# Designing an antibody Fv against a phage virion structural protein

The target is a virion structural protein from an unclassified Caudoviricetes phage, possibly a single domain of it: MSETLSVKRYIQASEIDDTLSDYIGRTFIVKRNGITTAVTLDKVKTNKIYLKRMGDRQDGFSLPRAEFGKYYQLAP

The starting Fv, numbered sequentially along its heavy (H:) and light (L:) chains, with target residues left unprefixed: VH: EVKLVESGGGLVKPGGSLKLSCAASGFTFDIYRMSWVRQTPEKRLEWVATIFPRPNTAYSLDSVKGRFTFFRDNARNTLYLQMSSLRSEDTAMYFCSRANFGGSMEYWGQGTLVTVSS VL: DVLMTQTPLSLPVGLGDQASISCRSSQSLLNSNGFTLLEWYLQKPGQSPKLLIYKVSNRASGVPDRFSGSGSGTDFTLKISRVEAEDLGVYYCFQRLPGSSTFGGGTKLEIK

Predicted starting complex, target first:
């Protein structure tokens, strides 16, 4: 008889190896200065990740792929 | 623990239809690539399809396009394979698998047997 | 379509011997991110396939270090440094470039 409960955890973006493009449109989080910020994964390029801030803002931003992998987590 | 259980296999005549299910447990279903792989009586392995976490996104073997439909029900944690216009060469043990985040098929079910015979 | 050719089809070995299995692809398996998407699977008798090696040379979790993968371009090799009885079964190479994926024809490892 299998366990019916699963433990959900935040998946570190670095664990999402070369399949990161599967998660375009999904929410990722980062914690800065005690504040959790949510972003949407917009585009994946070889060396750059493009994100959109959640809410009413239209502005996106980008950062190095390595930095995204180090600090961001896929929201459950 | 990650668990995958296929069901729905059986004996069917050429031209018939069959629906396979893969019940998943032990992981967050909607974020993983899932695949169907079949093993023929000659013990050849043949990738059939990969179904992506994104809605309505799949790649499949050319010889099954138009005959096999793949979909996932995230609310029921179940992957489906609807087969139609079955042929004798579709006779195989059908496995489902879950990829890791690198895309490799890390977990496999035990398979369900489909036999297409007159 | 990417053809995957394995040799030999059958490989009888003595326990403790080294085994070497070859896989050749009809084209490069390099993806746009610079990774070569070549994998090895083992199917032991009566079991489902299991992942052994991914990205040419990386062992999957729990795979003993007597298994090693190598190769580049279109030529790939799986080696088992000291074959044990639990290593018996059929070994498959596998490519998974976007669009379609292909298994090799398999190599049956058996004790002579």
């Amino acid at each position: 008889m299998s366990e019916t409960l699963s433990v959900k955890r935040y998946i570190q973006a670095s664990e999402i190896d070369d399949t990161l493009s599967d998660y375009i449109g999904r929410t990722f989080i980062v914690k800065r200065n005690g504040i959790t910020t949510a972003v949407t994964l917009d585009k994946v390029k070889t060396n750059k990740i493009y994100l959109k801030r959640m809410g009413d803002r239209q502005d996106g931003f980008s950062l190095p792929r390595a930095e995204f992998g180090k600090y961001y987590q896929l929201a459950p | 623990e990650v668990k995958l259980v296929e069901s729905g296999g059986g004996l069917v005549k050429p031209g018939g239809s069959l629906k396979l299910s893969c019940a998943a447990s032990g992981f967050t279903f909607d974020i993983y690539r899932m695949s169907w792989v079949r093993q023929t009586p000659e013990k050849r392995l043949e990738w059939v399809a990969t179904i992506f976490p994104r809605p309505n996104t799949a790649y499949s073997l050319d010889s099954v396009k138009g005959r096999f439909t793949f979909f996932r029900d995230n609310a029921r944690n179940t992957l489906y394979l609807q087969m139609s216009s079955l042929r004798s060469e579709d006779t195989a043990m059908y496995f489902c698998s879950r990829a890791n985040f690198g895309g490799s098929m890390e977990y496999w079910g035990q398979g369900t047997l489909v036999t297409v015979s007159s | 379509d990417v053809l995957m050719t394995q040799t030999p089809l059958s490989l009888p070995v003595g326990l403790g011997d080294q085994a070497s299995i070859s896989c050749r692809s009809s084209q490069s398996l390099l993806n746009s991110n610079g990774f070569t998407l070549l994998e090895w699977y083992l199917q032991k008798p009566g079991q489902s396939p299991k992942l052994l090696i991914y990205k040419v040379s990386n062992r999957a979790s729990g795979v003993p270090d007597r298994f090693s993968g190598s190769g580049s371009g279109t030529d790939f090799t799986l080696k088992i440094s000291r074959v044990e009885a639990e290593d018996l079964g059929v070994y498959y190479c596998f490519q998974r470039l976007p669009g379609s994926s292909t298994f090799g024809g398999g190599t049956k490892l058996e004790i002579k």

All structures and effects described here are predictions from a structural model, plausible but not verified by experiment.

## Design 1: H:I31->R/H:F52->Y/H:P53->I/H:F101->I

In the starting Fv, our first baseline, H:I31 of CDR-H1 rests against L74 and hydrogen-bonds to Y23 through its backbone. In CDR-H2, H:F52 grazes D22 and H:P53 packs against it. H:F101 of CDR-H3 lies against I11, E15, I16 and Y23, its backbone bonded to T19.

Replacing all four is predicted to weaken binding, and the model finds no reliable pose. Losing the aromatic ring from a largely hydrophobic patch may contribute, but the replacements cannot be judged separately.

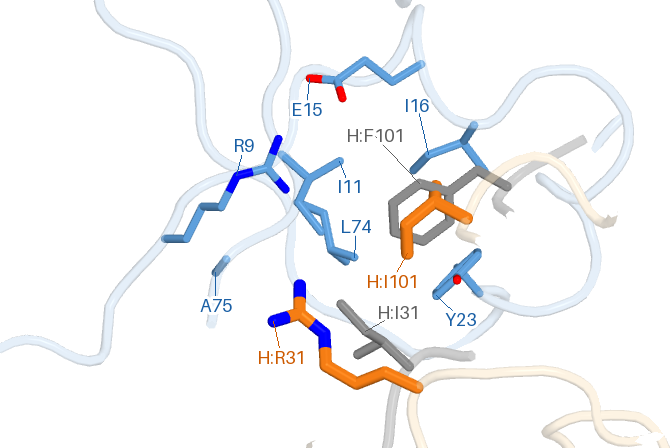
H:F101->I and H:I31->R near I11, I16, Y23 and L74, with old side chains gray, new ones orange and target residues blue. In every panel, a dashed line is a polar contact in that particular model; the text counts only contacts that most of the models share.

## Design 2: H:R33->H/H:R54->E/L:F35->N/L:L37->K

H:R33 forms a salt bridge with D22 and packs against it and T19. H:R54 also leans on D22, while L:F35 and L:L37 in CDR-L1 only brush D18.

Computed binding goes down sharply, with no dependable placement of the Fv. Removing both arginines beside acidic D22 and adding a carboxylate is a plausible cause, though the light-chain replacements may share the blame.

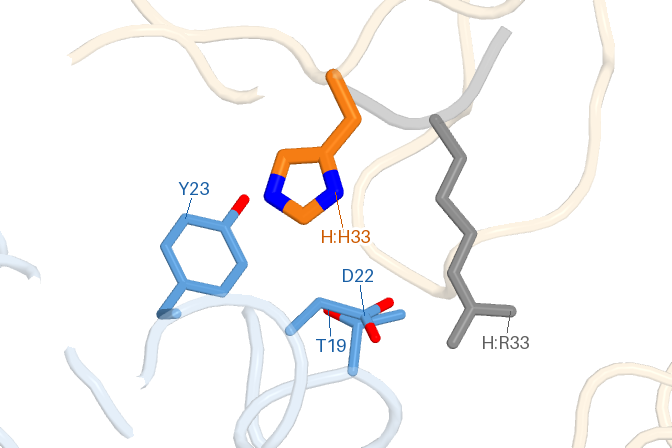
H:R33->H beside T19, D22 and Y23.

## Design 3: L:N33->Q

L:N33 in CDR-L1 makes only glancing contact with D18, T46 and R65. Glutamine keeps the amide and extends its reach.

Predicted binding is essentially unchanged. L:Q33 packs against D18 and hydrogen-bonds to R65, and L:R96 gains a salt bridge to D18, but H:F101 loses E15. The gains and loss may offset each other, and the baseline stands.

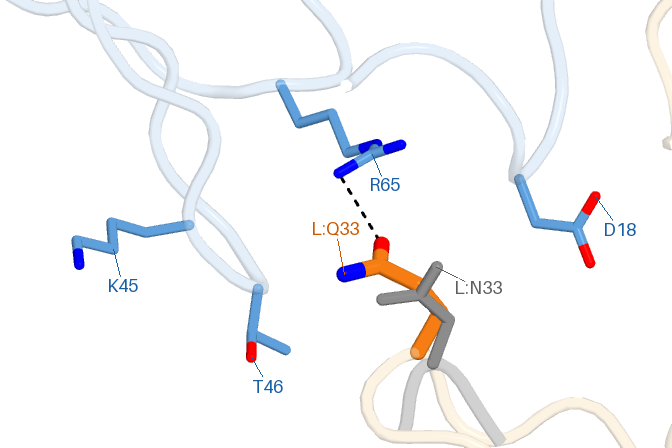
L:N33->Q among D18, K45, T46 and R65.

## Design 4: L:S32->D

The neighbouring L:S32 just reaches T46, in a target loop. This replacement adds a negative charge.

The modelled interface is about as good as before. Aspartate remains just as peripheral, apparently without a partner for its charge, and is not kept.

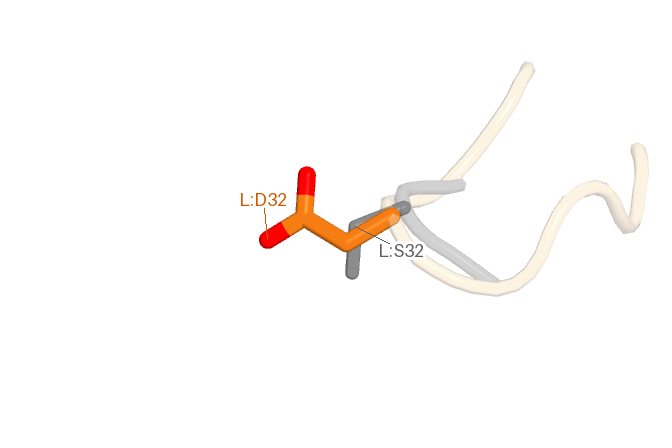
L:S32->D, with no target residue close enough to be drawn.

## Design 5: L:F35->L

Here the ring that skims D18 gives way to a smaller, aliphatic side chain.

The design is about as likely to bind as the baseline, by the model, and is set aside. Leucine packs against D18, but a hydrocarbon probably has little to offer a carboxylate.

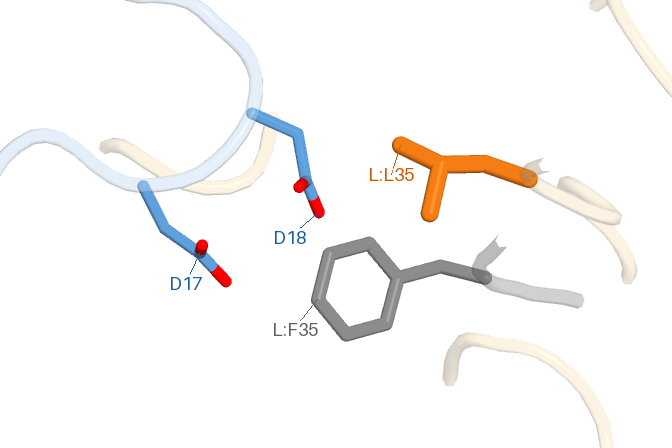
L:F35->L beside D17 and D18.

## Design 6: H:P53->K

H:P53 sits against D22, in a target helix. Lysine brings length and a complementary charge.

This Fv is expected to be a weaker binder, and its pose is uncertain. Proline's compact shape and restraint of the CDR-H2 backbone may matter more than charge here.

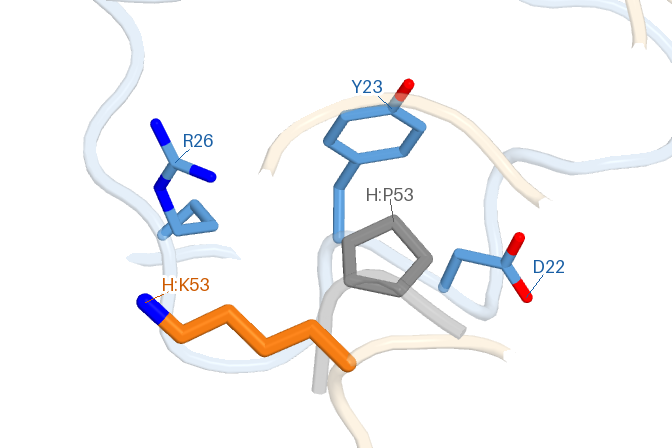
H:P53->K near D22, Y23 and R26.

## Design 7: H:F52->L/H:P53->R/H:G103->R/L:L37->G

Of these residues, only H:P53 packs firmly on the target, at D22. H:F52 grazes D22, H:G103 of CDR-H3 grazes T19, and L:L37 grazes D18.

The modelled interface deteriorates severely, and no trustworthy pose emerges. The proline is lost again, and arginine may crowd the space beside H:G103, but no single cause is isolated.

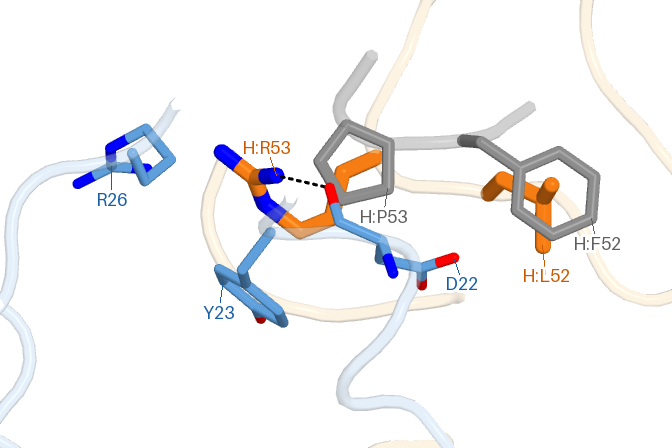
H:P53->R and H:F52->L near D22, Y23 and R26.

## Design 8: H:P53->Y

The proline against D22 now becomes a large, uncharged aromatic residue.

Computed binding goes down, and the model cannot settle on a binding geometry. Since tyrosine and lysine both fare poorly, size or loop shape is a likelier explanation than charge. The starting Fv remains the baseline.

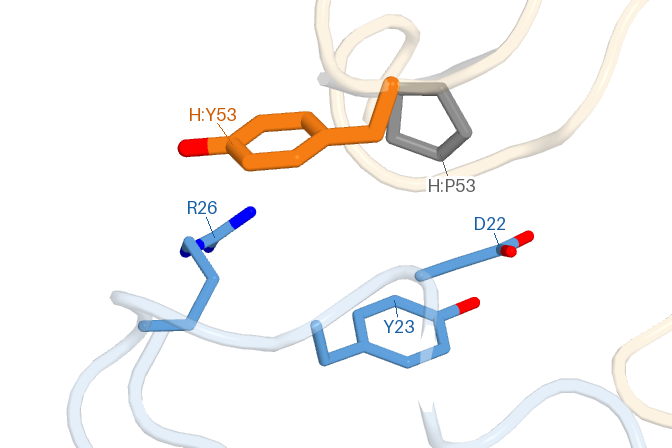
H:P53->Y near D22, Y23 and R26.

## Design 9: L:F35->H

L:F35, in faint contact with D18, is exchanged for a ring that carries polar nitrogens.

The replacement is predicted to strengthen binding and enters the baseline. L:H35 hydrogen-bonds to D18, although H:I31 loses its contact with L74. A suitably placed donor probably serves this loop aspartate better than phenylalanine or leucine can. Asparagine, also a donor, appeared only among other replacements in design 2, so its own effect is unknown.

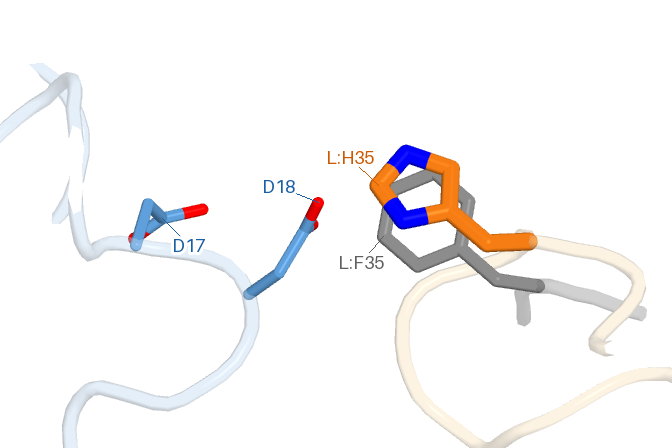
L:F35->H beside D17 and D18.

## Design 10: H:P53->H

With L:H35 in place, histidine is tried instead of the proline that packs against D22.

The result is less likely to bind, by the model, and proline stays. H:H53 contacts D22, Y23 and R26 and bonds to the backbone of D22, while the backbone of L:S32 bonds to T46. However, H:R33 no longer packs against D22. The new contacts apparently fail to make up for disturbing the fit that proline provides.

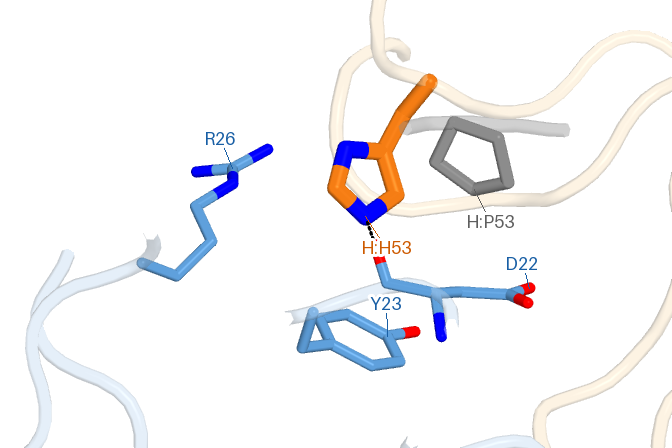
H:P53->H among D22, Y23 and R26.

## Design 11: H:I31->V

In this baseline, H:I31 holds the target through its backbone hydrogen bond to Y23. Valine is one carbon smaller.

Computed binding hardly moves. H:V31 keeps the bond and packs against I11, but H:D30 loses its salt bridge with R26. This looks like an even trade, and the baseline is retained.

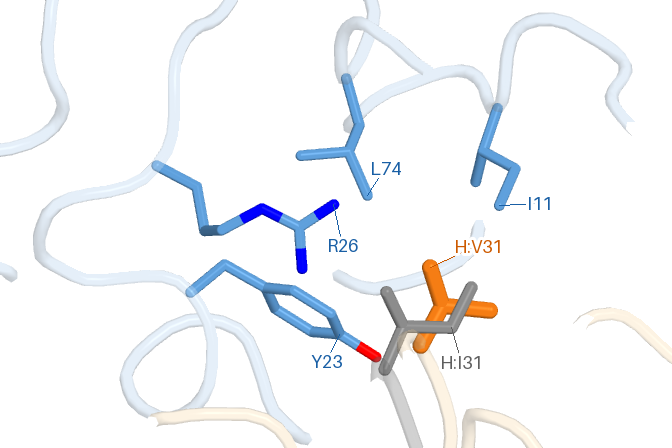
H:I31->V near I11, Y23, R26 and L74.

## Design 12: H:D30->E

H:D30 in CDR-H1 engages R26, on a target strand, through both a salt bridge and a backbone hydrogen bond. Glutamate carries the same charge farther out.

The design is expected to bind about as well as the baseline. The backbone bond survives and the salt bridge switches to K8, seemingly an equivalent partner. Aspartate stays.

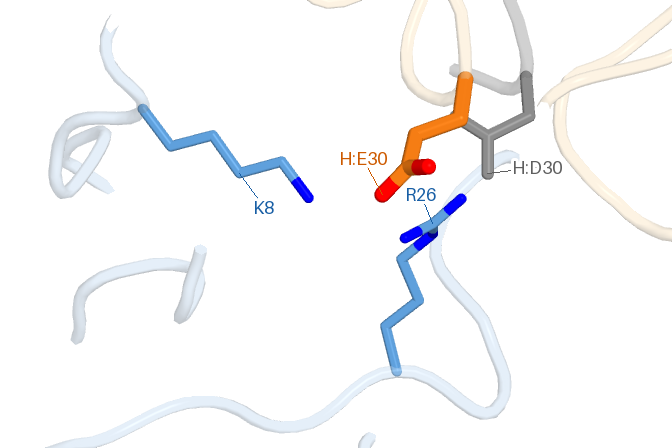
H:D30->E with K8 and R26.

## Design 13: H:R54->W

H:R54 now lies loosely beside S21, D22 and I24. Tryptophan substitutes a bulky, neutral ring system.

The replacement is predicted to weaken binding greatly, leaving no credible pose. Light contact need not mean free space: a rigid indole may not fit where a flexible arginine does, and the positive charge near D22 is gone.

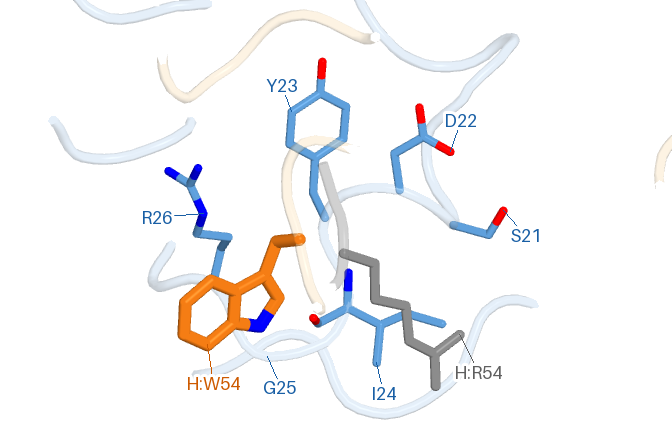
H:R54->W beside the target stretch from S21 to R26.

## Design 14: H:R54->E

The same arginine, at the edge of S21, D22 and I24, has its charge reversed.

The modelled interface deteriorates, though less than with tryptophan. H:E54 only skims D22, I24 and R26, and the salt bridge from H:D30 to R26 disappears. Repulsion from D22 is a reasonable explanation, and arginine is kept.

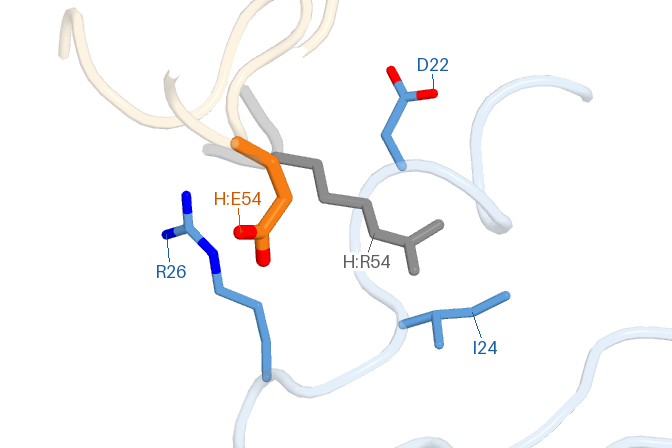
H:R54->E near D22, I24 and R26, with the old binder laid onto the new pose.

## Design 15: H:G102->K

H:G102 in CDR-H3 has no side chain and makes minimal contact with D18 and T19.

With lysine here, computed binding goes up. H:K102 packs against D18 and forms a salt bridge with it, probably using empty space to complement the aspartate's charge. It joins L:H35 in the baseline.

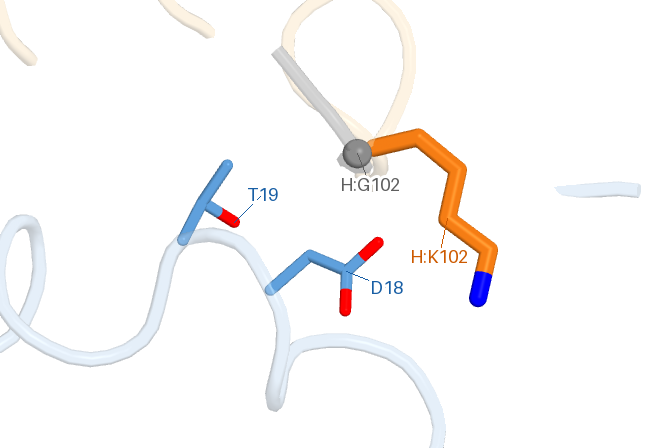
H:G102->K beside D18 and T19.

## Design 16: H:T28->Q/H:I31->V/H:F52->M/H:A99->G

Neither H:T28 in CDR-H1 nor H:A99 in CDR-H3 touches the target consistently. H:I31 has its backbone bond to Y23, and H:F52 brushes D22.

This Fv is expected to be a stronger binder, and all four replacements are carried forward. H:Q28 packs against K8 and hydrogen-bonds to the backbone of R9. H:V31 meets I11 and L74 while keeping its bond to Y23, H:M52 packs against D22, and H:G99 stays out of contact. Nearby, H:P53 gains packing on Y23 and a backbone bond to R26, and H:R54 bonds to the backbone of S21, although H:R33 loses T19.

The heavy-chain loops seem to seat more closely. Valine alone made little difference in an earlier baseline, and the credit belongs to the combination.

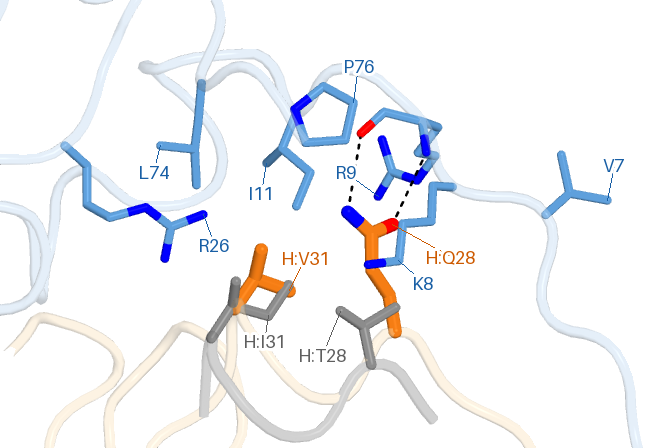
H:I31->V and H:T28->Q near K8, R9, I11 and L74.

## Design 17: H:G26->H/H:V31->W/H:M52->K/L:N33->W

H:G26 in CDR-H1 grazes S6, and H:V31 rests on I11 and L74 with its backbone bonded to Y23. H:M52 packs against D22, and L:N33 now hydrogen-bonds to R65.

The design is far less likely to bind, by the model, and is dropped. The pose shifts. H:W31 spreads over R9, I11, L74 and P76, L:W33 packs against V44 and R65 without the hydrogen bond, H:K52 stays on D22, and H:H26 finds no steady partner.

H:R33 regains T19 and H:F101 regains Y23, but H:Q28 loses K8 and R9, and H:D30 loses its salt bridge. H:R54 also comes close to the like-charged R26. The added bulk may displace the Fv from its polar anchors, although no replacement can be singled out.

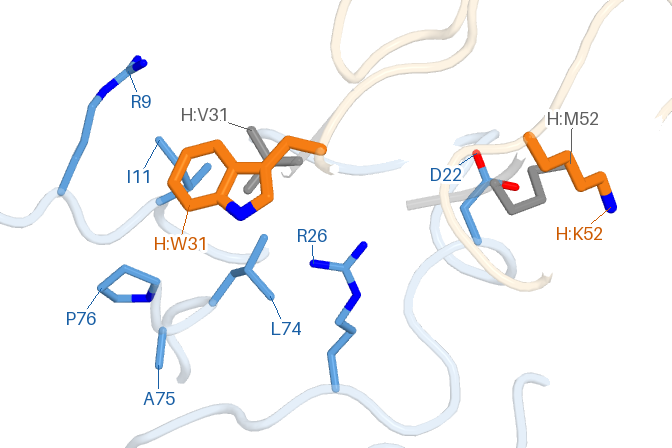
H:V31->W and H:M52->K near R9, I11, D22, L74 and P76.

## The final design

Design 16 is the best overall, with a confidently modelled interface and predicted binding far stronger than at the start. It carries H:T28->Q/H:I31->V/H:F52->M/H:A99->G/H:G102->K/L:F35->H.

Its sequence: VH: EVKLVESGGGLVKPGGSLKLSCAASGFQFDVYRMSWVRQTPEKRLEWVATIMPRPNTAYSLDSVKGRFTFFRDNARNTLYLQMSSLRSEDTAMYFCSRGNFKGSMEYWGQGTLVTVSS VL: DVLMTQTPLSLPVGLGDQASISCRSSQSLLNSNGHTLLEWYLQKPGQSPKLLIYKVSNRASGVPDRFSGSGSGTDFTLKISRVEAEDLGVYYCFQRLPGSSTFGGGTKLEIK

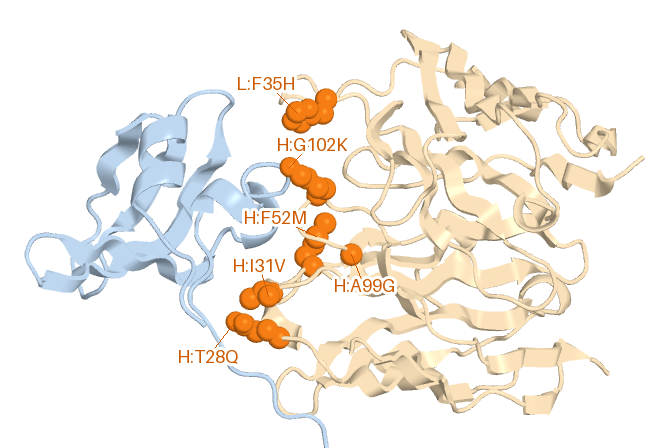
The final complex, with the target pale blue, the binder pale orange and side chains that differ from the start as orange spheres.

## What this target wants from a binder

The predictions favor positive charges and hydrogen-bond donors around the target's aspartates. D18 is met by H:K102 and L:H35, each beneficial as a single replacement, and by L:K55. D22 takes a salt bridge from H:R33 and packing from H:M52, H:P53 and H:R54. Compact proline at H:53 and arginine at H:54 are preferred to every alternative tried.

The best model also covers the hydrophobic surface, with aromatic H:F101 on I11 and I16 and small H:V31 on I11 and L74. Polar residues secure the edges: acidic H:D30 at R26, H:Q28 at K8 and R9, L:S32 at T46 and L:N33 at R65. Modest changes at H:30, L:32 and L:33 are tolerated without gain.

The predictions argue against larger residues at H:53 and against an acid or a bulky ring at H:54. More tentatively, they discourage tryptophans at H:31 and L:33. Extra contacts appear worthwhile when they suit the target's chemistry and preserve the existing fit.